The target is a DUF5615 family PIN-like protein from Caldilineaceae.

Target sequence: MGPRFLLDEHVNPAIQRQLQRRSLDLMVRRVGETGAPPKGTPDPELLAWAETERFVLVSEDRSTLPDCLRARLDGGGHSYGILWIRPGTTVGRLIEELFLIWQVCEEDEFRDRGIYIPL

Starting binder: SRRRLLKPLLKAYRRVGDFIGLELDDEEADEEQIELAKKFYKRLKKKFKELEEEEEEEEEEEEE

Predicted structure:
Amino acid sequence: MGPRFLLDEHVNPAIQRQLQRRSLDLMVRRVGETGAPPKGTPDPELLAWAETERFVLVSEDRSTLPDCLRARLDGGGHSYGILWIRPGTTVGRLIEELFLIWQVCEEDEFRDRGIYIPL
Amino acid sequence: SRRRLLKPLLKAYRRVGDFIGLELDDEEADEEQIELAKKFYKRLKKKFKELEEEEEEEEEEEEE
């Protein structure tokens, strides 16, 4: 089972649409959409929600997420992981990368880690 | 369709291979990041090969 993606509120919304066009089986949500955490949700709450709902968080912002992940792990919590988007990554490149990750990686591939993408 | 995956996989396979080469030459590269990139590269290669073999088998069956 491939990873399920939760896109940070700053990620281009077209990425969700384009991923869904490539496969209806690919689960992707955006922060701020119905059924997902609202825009402005603090990072610790995003990590908690993502763990409960089995999402890998995809984010452009590394300002507070590394510390929040560390705090969660130190407190005995877990994460399906964080994928940090490398600066300068185009929308098209990101879409391809996430699609291929979904195709070939396991759901728990990034457990308890933050990984830069593209890989 | 399986054919819809071949072009993206070929493109990504080349791209990830080039990326690993650059990261291996960088002394500041994160070892965990590189290990995951190598694992990802191997999986892409395997998936690409599987799709090529399936396409060849389908073409042979159609020609018979």

All structures and outcomes here come from computation, with nothing measured.

Trial 1 is L5->A + E23->D + F40->M + R43->E, and predicted affinity probably sinks below that of the starting design, our first baseline. The variant has no reliable placement on the target. Binder F40, on helix 2, normally sits against target E97, L100, I101, V104, C105 and L119, while binder R43 pairs with target E109. Shrinking that ring and reversing that charge are likelier culprits than the peripheral changes at 5 and 23.

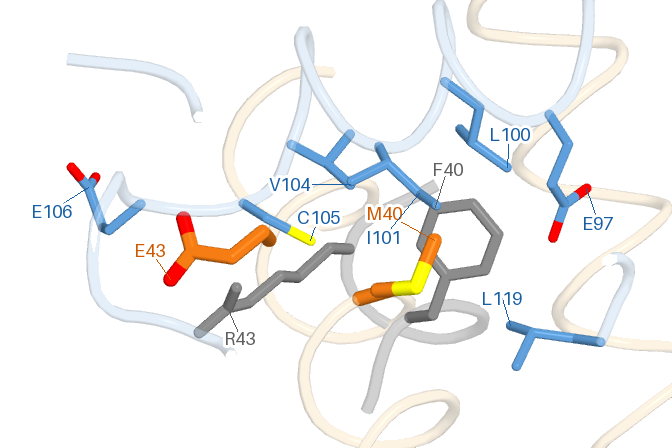
F40->M and R43->E near target L100, V104 and E106, with old side chains gray, new ones orange and target residues blue. In every panel, a dashed line is a polar contact in that particular model; the text counts only contacts that most of the models share.

Trial 2 is L36->M, and my guess from the prediction is that it strengthens binding. On helix 2, the leucine touches target R113 and I115, whereas methionine reaches E109, F110, I115 and L119. Its longer, flexible chain plausibly fits this partly greasy patch better. Binder R43 also gains a salt bridge to target E106, though binder A37 loses target L119. M36 joins the baseline.

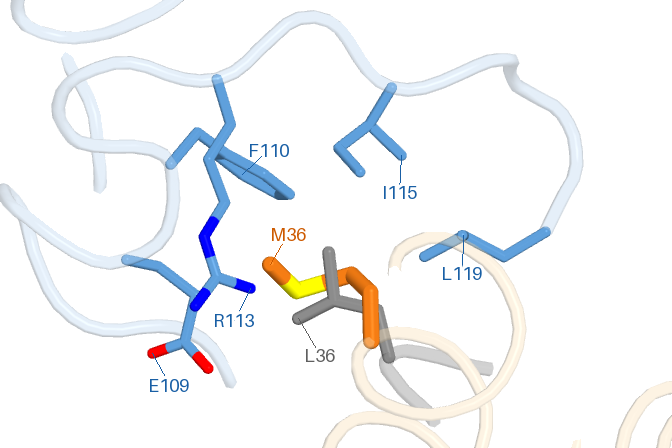
L36->M with target E109, F110, R113, I115 and L119.

For trial 3, R43->K, the computed outcome against the baseline is a wash. Lysine keeps the contacts with target V104 and C105 and the E109 salt bridge, but drops the E106 bridge and a hydrogen bond to the V104 backbone. A long, positive side chain seems sufficient. R43 stays.

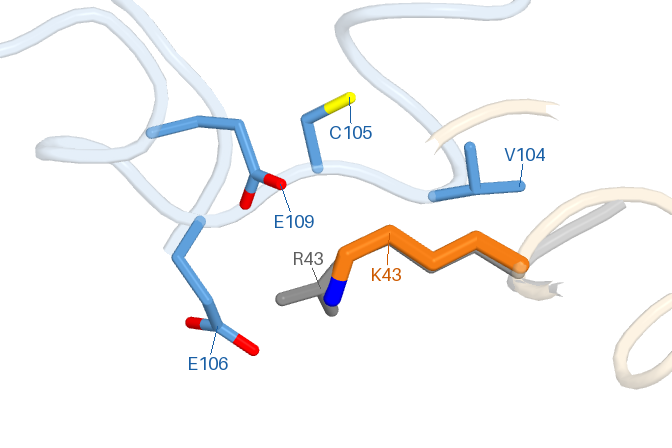
R43->K with target V104, C105, E106 and E109.

For trial 4, L5->M + Q33->N + F40->H, the model expects binding to fall sharply, and no dependable complex emerges. In the baseline, binder L5 touches target F99 and binder Q33 hydrogen-bonds to the backbone of target Y116. Asparagine may be too short for that bond, and histidine too polar for the hydrophobic patch around F40, but their effects can't be separated.

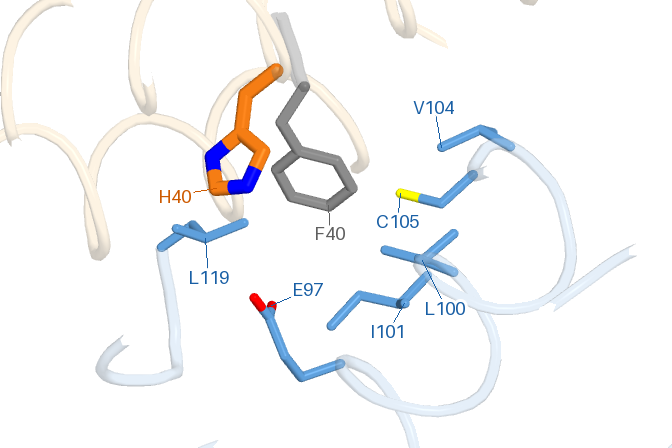
F40->H, laid onto the earlier design's pose, near target L100, I101 and V104.

With K39->R in trial 5, predicted affinity probably stays level. The helix 2 lysine only grazes target E109, and arginine makes a salt bridge with it. However, it also approaches the positive target R113, and binder R43 loses target E106, so the effects may cancel. The baseline stands.

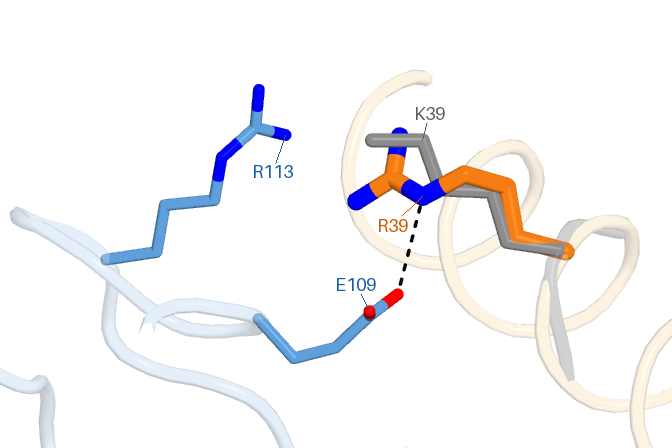
K39->R with target E109 and R113.

Trial 6 is K11->R, which I'd guess from the modelling leaves binding unchanged. This helix 1 position goes from no lasting contact to a salt bridge with target E96. Exposed charge pairs compete with water and often add little. The change isn't kept.

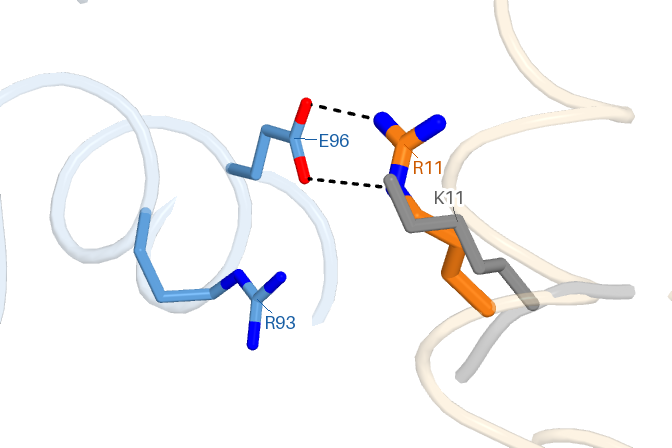
K11->R with target R93 and E96.

For trial 7, L44->F, the predicted result is a large loss. Binder L44, on helix 2, rests against target V104, and with phenylalanine there the binder finds no convincing position. This single change suggests that a rigid ring doesn't fit beside V104, however hydrophobic it is.

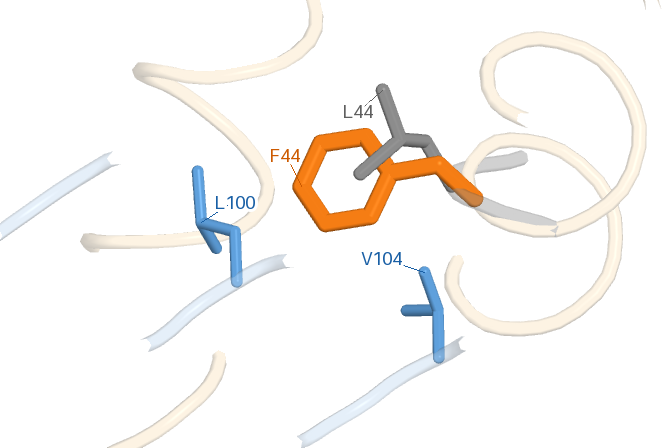
L44->F with target L100 and V104.

For trial 8, F19->N, the model expects binding to hold. Both side chains merely brush target L119 from helix 1, and binder V16 picks up contact with that leucine. The ring appears dispensable, but the baseline stays as it is.

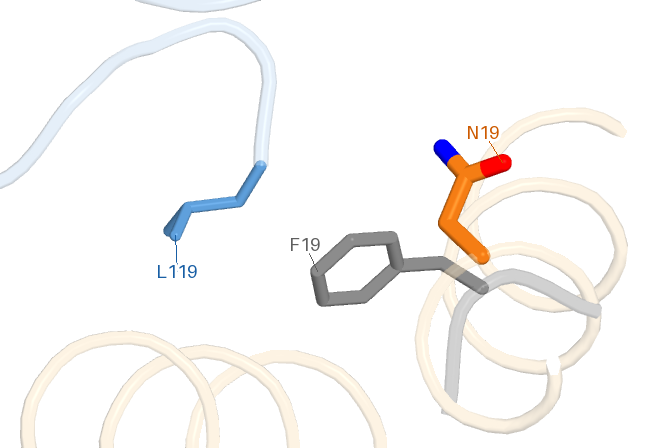
F19->N with target L119.

In trial 9, P8->R + F19->Q + F40->W + L44->F, predicted affinity probably drops far below the baseline, with no trustworthy binding arrangement. L44->F could explain this unaided. We therefore learn little about tryptophan at 40, or about replacing binder P8, which lies against target E96.

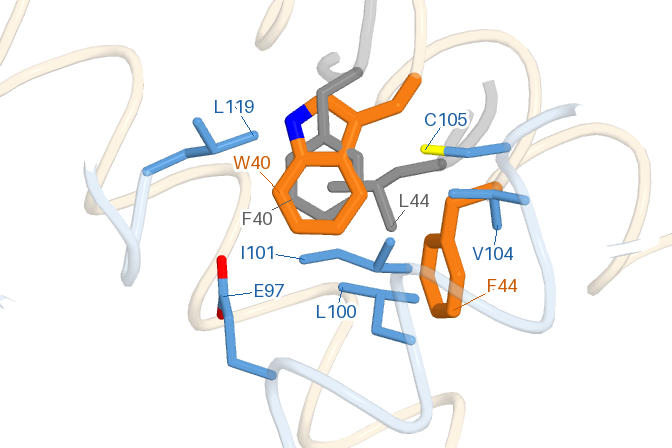
F40->W and L44->F near target L100, I101, V104 and L119.

Trial 10 is M36->R, and my reading of the prediction is that it greatly weakens binding. The modelled complex becomes unreliable. Methionine lies against hydrophobic target F110, I115 and L119, so arginine probably brings a charge into a spot that suits a nonpolar chain, close to the positive target R113.

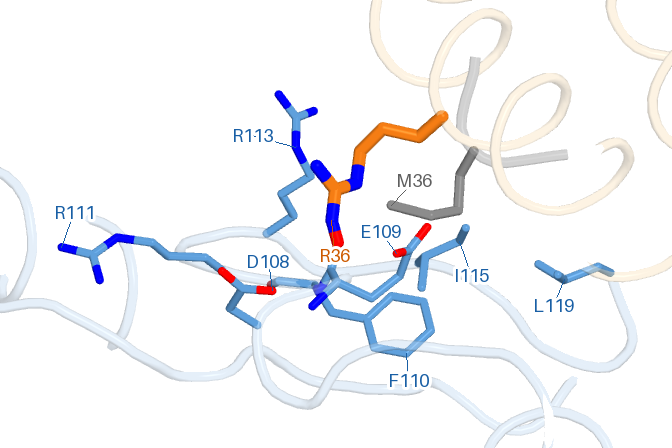
M36->R with target E109, F110, R113, I115 and L119.

Trial 11, F19->L + F40->M + L44->W + K47->V, comes out as a heavy predicted loss, without a settled placement. Binder positions 40, 44 and 47 all meet target V104, so one patch is remodelled from three sides. Tryptophan at 44 fits the crowding suspected with phenylalanine, though it isn't tested alone.

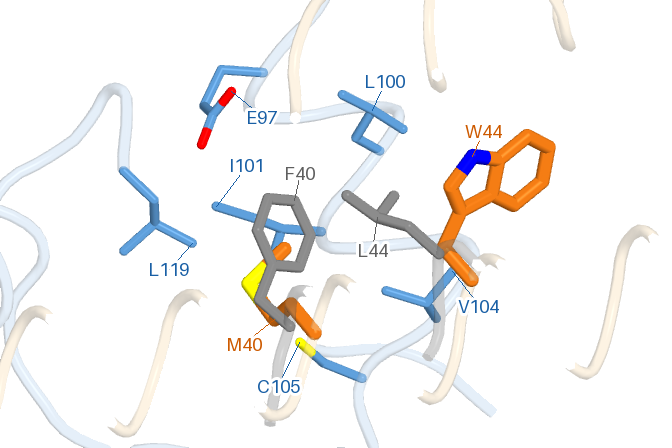
F40->M and L44->W near target L100, I101 and V104.

For trial 12, F19->Y + F40->I + R43->Q + K47->H, the model expects binding to fall steeply and can't place the binder with confidence. Isoleucine lacks the broad face of binder F40, and glutamine can't replace the salt bridges from binder R43 to target E106 and E109. Either could matter, as could replacing K47 beside target V104.

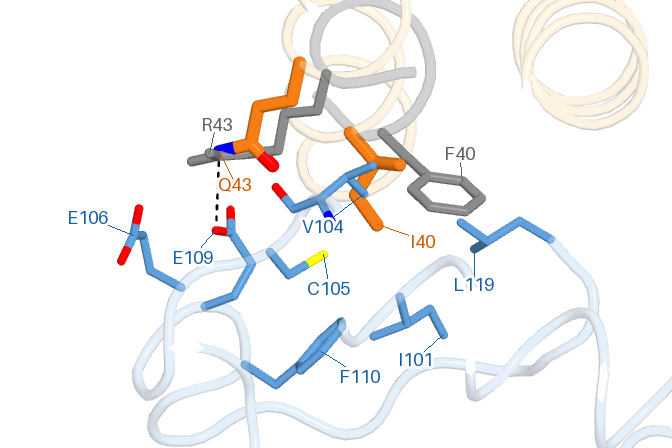
F40->I and R43->Q near target I101, V104, E106 and E109.

With P8->L + R15->G + R43->Y + L44->H in trial 13, predicted affinity probably lands far below the baseline. No credible complex forms. The changes remove the charges that binder R15 offers target E97 and binder R43 offers target E106 and E109, and put another ring at 44. Glycine may also loosen helix 1.

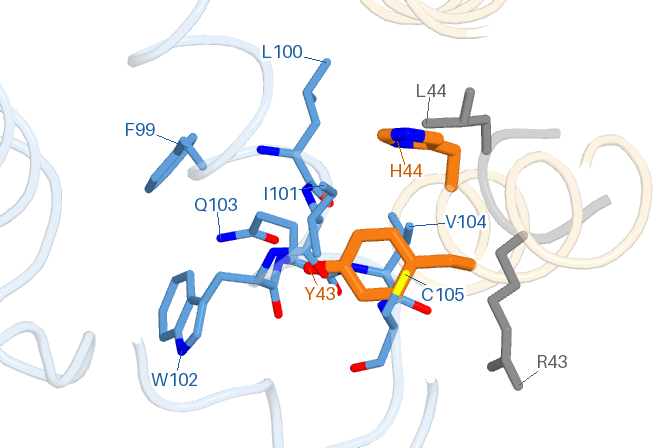
R43->Y and L44->H, laid onto the earlier design's pose, near target L100, Q103 and V104.

Trial 14 is P8->M + K11->R + F19->Y + K39->R, and going by the prediction, I'd say it strengthens binding. Proline touches only target E96, while methionine also covers F99 and L100 and generally suits a helix better. The arginines repeat their salt bridges to target E96 and E109, binder R43 again loses target E106, and Y19 only skims target R86 and L119. Since each arginine is neutral alone, M8 is my leading suspect, though unproven. All four enter the baseline.

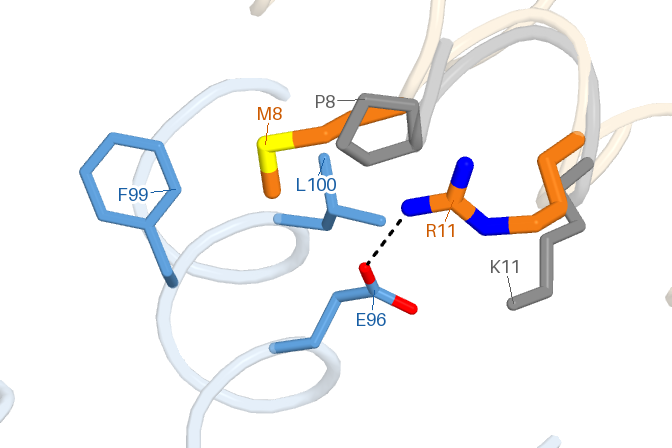
P8->M and K11->R with target E96, F99 and L100.

For trial 15, E32->D + K45->A, the computed outcome is a gain. On helix 2, the shorter aspartate keeps the salt bridge to target R113 but gives up packing against it, and position 45 has no steady contact either way. Binder M36 also loses target L119. The contacts don't explain the improvement, but both changes carry forward.

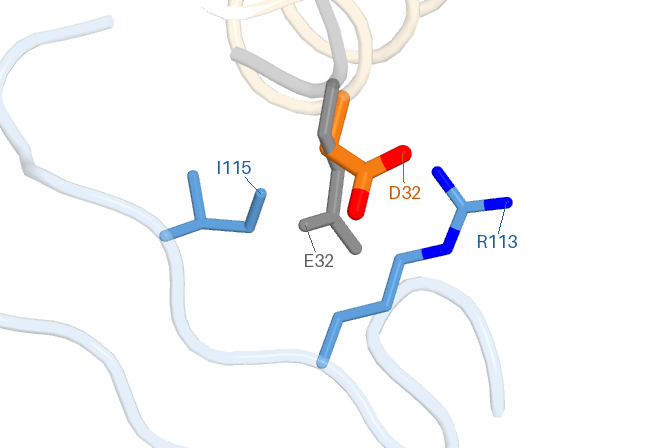
E32->D with target R113 and I115.

For trial 16, L9->F + R15->Q, the model expects binding to fall a long way. On helix 1, phenylalanine extends leucine's contact with target L100 to Q103 and V104. Glutamine trades the salt bridge with target E97 for a hydrogen bond to target R93, and binder D32 loses its bridge to target R113. The ring may nudge the binder out of position, or the lost charge pairs may outweigh the added packing.

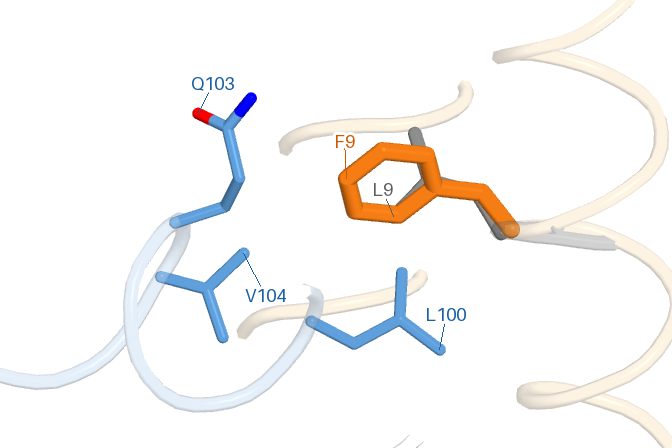
L9->F with target L100, Q103 and V104.

With R14->K + K42->A + F48->I in trial 17, predicted affinity probably rises above the baseline. None of these positions keeps steady contact with the target before or after, although binder R43 regains its salt bridge to target E106. Any benefit is presumably indirect, perhaps through how the helices sit. All three are kept.

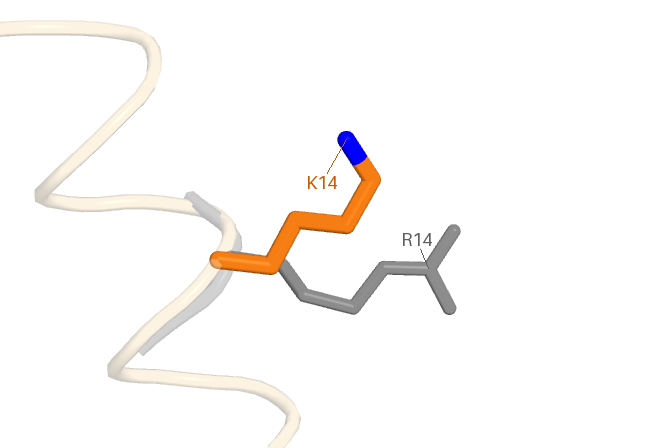
R14->K, with no target residue close enough to draw.

Trial 18 is A29->E, and my guess from the model is that binding is unchanged. Alanine in the binder's loop makes no steady contact, while glutamate reaches target R86. As at position 11, an extra salt bridge seems to buy little. A29 stays.

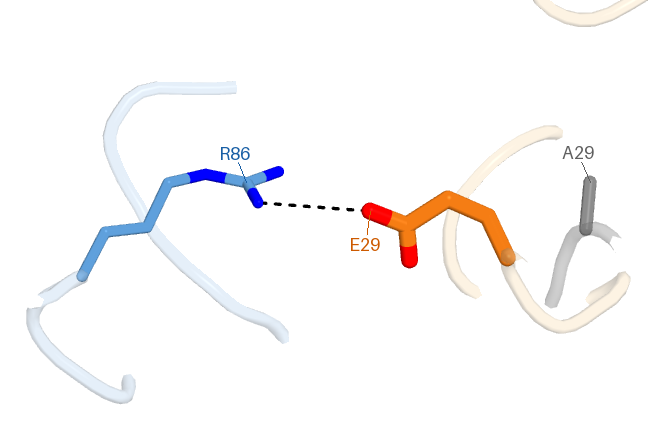
A29->E with target R86.

For trial 19, L5->K + L9->F + V16->T + R43->M, the predicted outcome is a large loss. Methionine preserves the packing at 43 but forfeits the salt bridges to target E106 and E109. K5 largely lets go of target Q103, T16 still just brushes target L119, and F9 again spreads onto target Q103 and V104. Binder R15 switches from target E97 to E96, and binder E35 loses target R113. Both F9 variants fare badly, but neither isolates it.

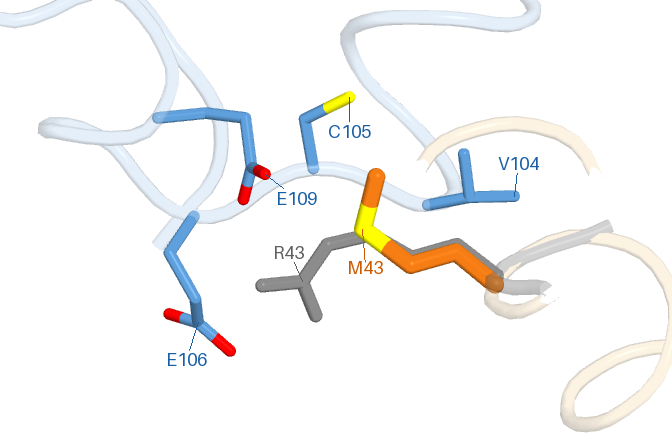
R43->M with target V104, C105, E106 and E109.

The best design overall comes from trial 17, with a confidently modelled interface and far better predicted binding than the start. It carries P8->M + K11->R + R14->K + F19->Y + E32->D + L36->M + K39->R + K42->A + K45->A + F48->I.

Final binder: SRRRLLKMLLRAYKRVGDYIGLELDDEEADEDQIEMAKRFYARLAKKIKELEEEEEEEEEEEEE

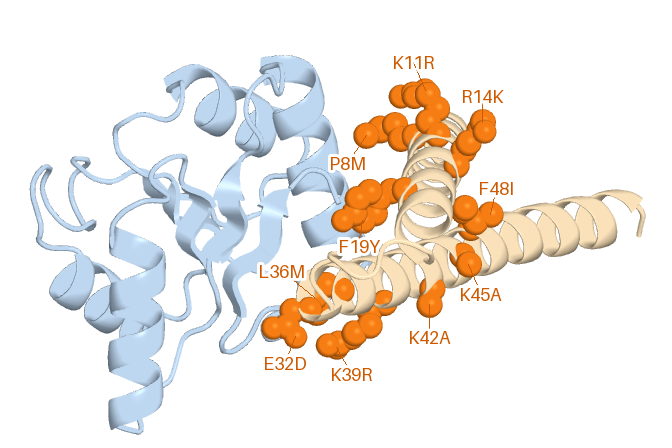
The final complex, with the target pale blue, the binder pale orange and side chains that differ from the start as orange spheres.

The predictions favor a closely fitted hydrophobic center: binder F40 against target L100, I101, V104, C105 and L119, with L44 beside target V104 and flexible, nonpolar M36 on target F110 and I115. Helix 1 extends this with M8 and L9 over target L100. Around that center, they favor arginine or lysine at 43 facing target E109. The best design also keeps R15 near target E97, acidic residues at 32 and 35 by target R113, and Q33 bonded to the target Y116 backbone.

The clearest things to avoid are phenylalanine at 44 and arginine at 36, each very costly by itself in the predictions. Replacing F40, removing the positive charge at 15 or 43, and putting a ring at 9 also look risky, though only tested in combinations. Extra salt bridges at the edges, added singly, leave predicted binding about where it is.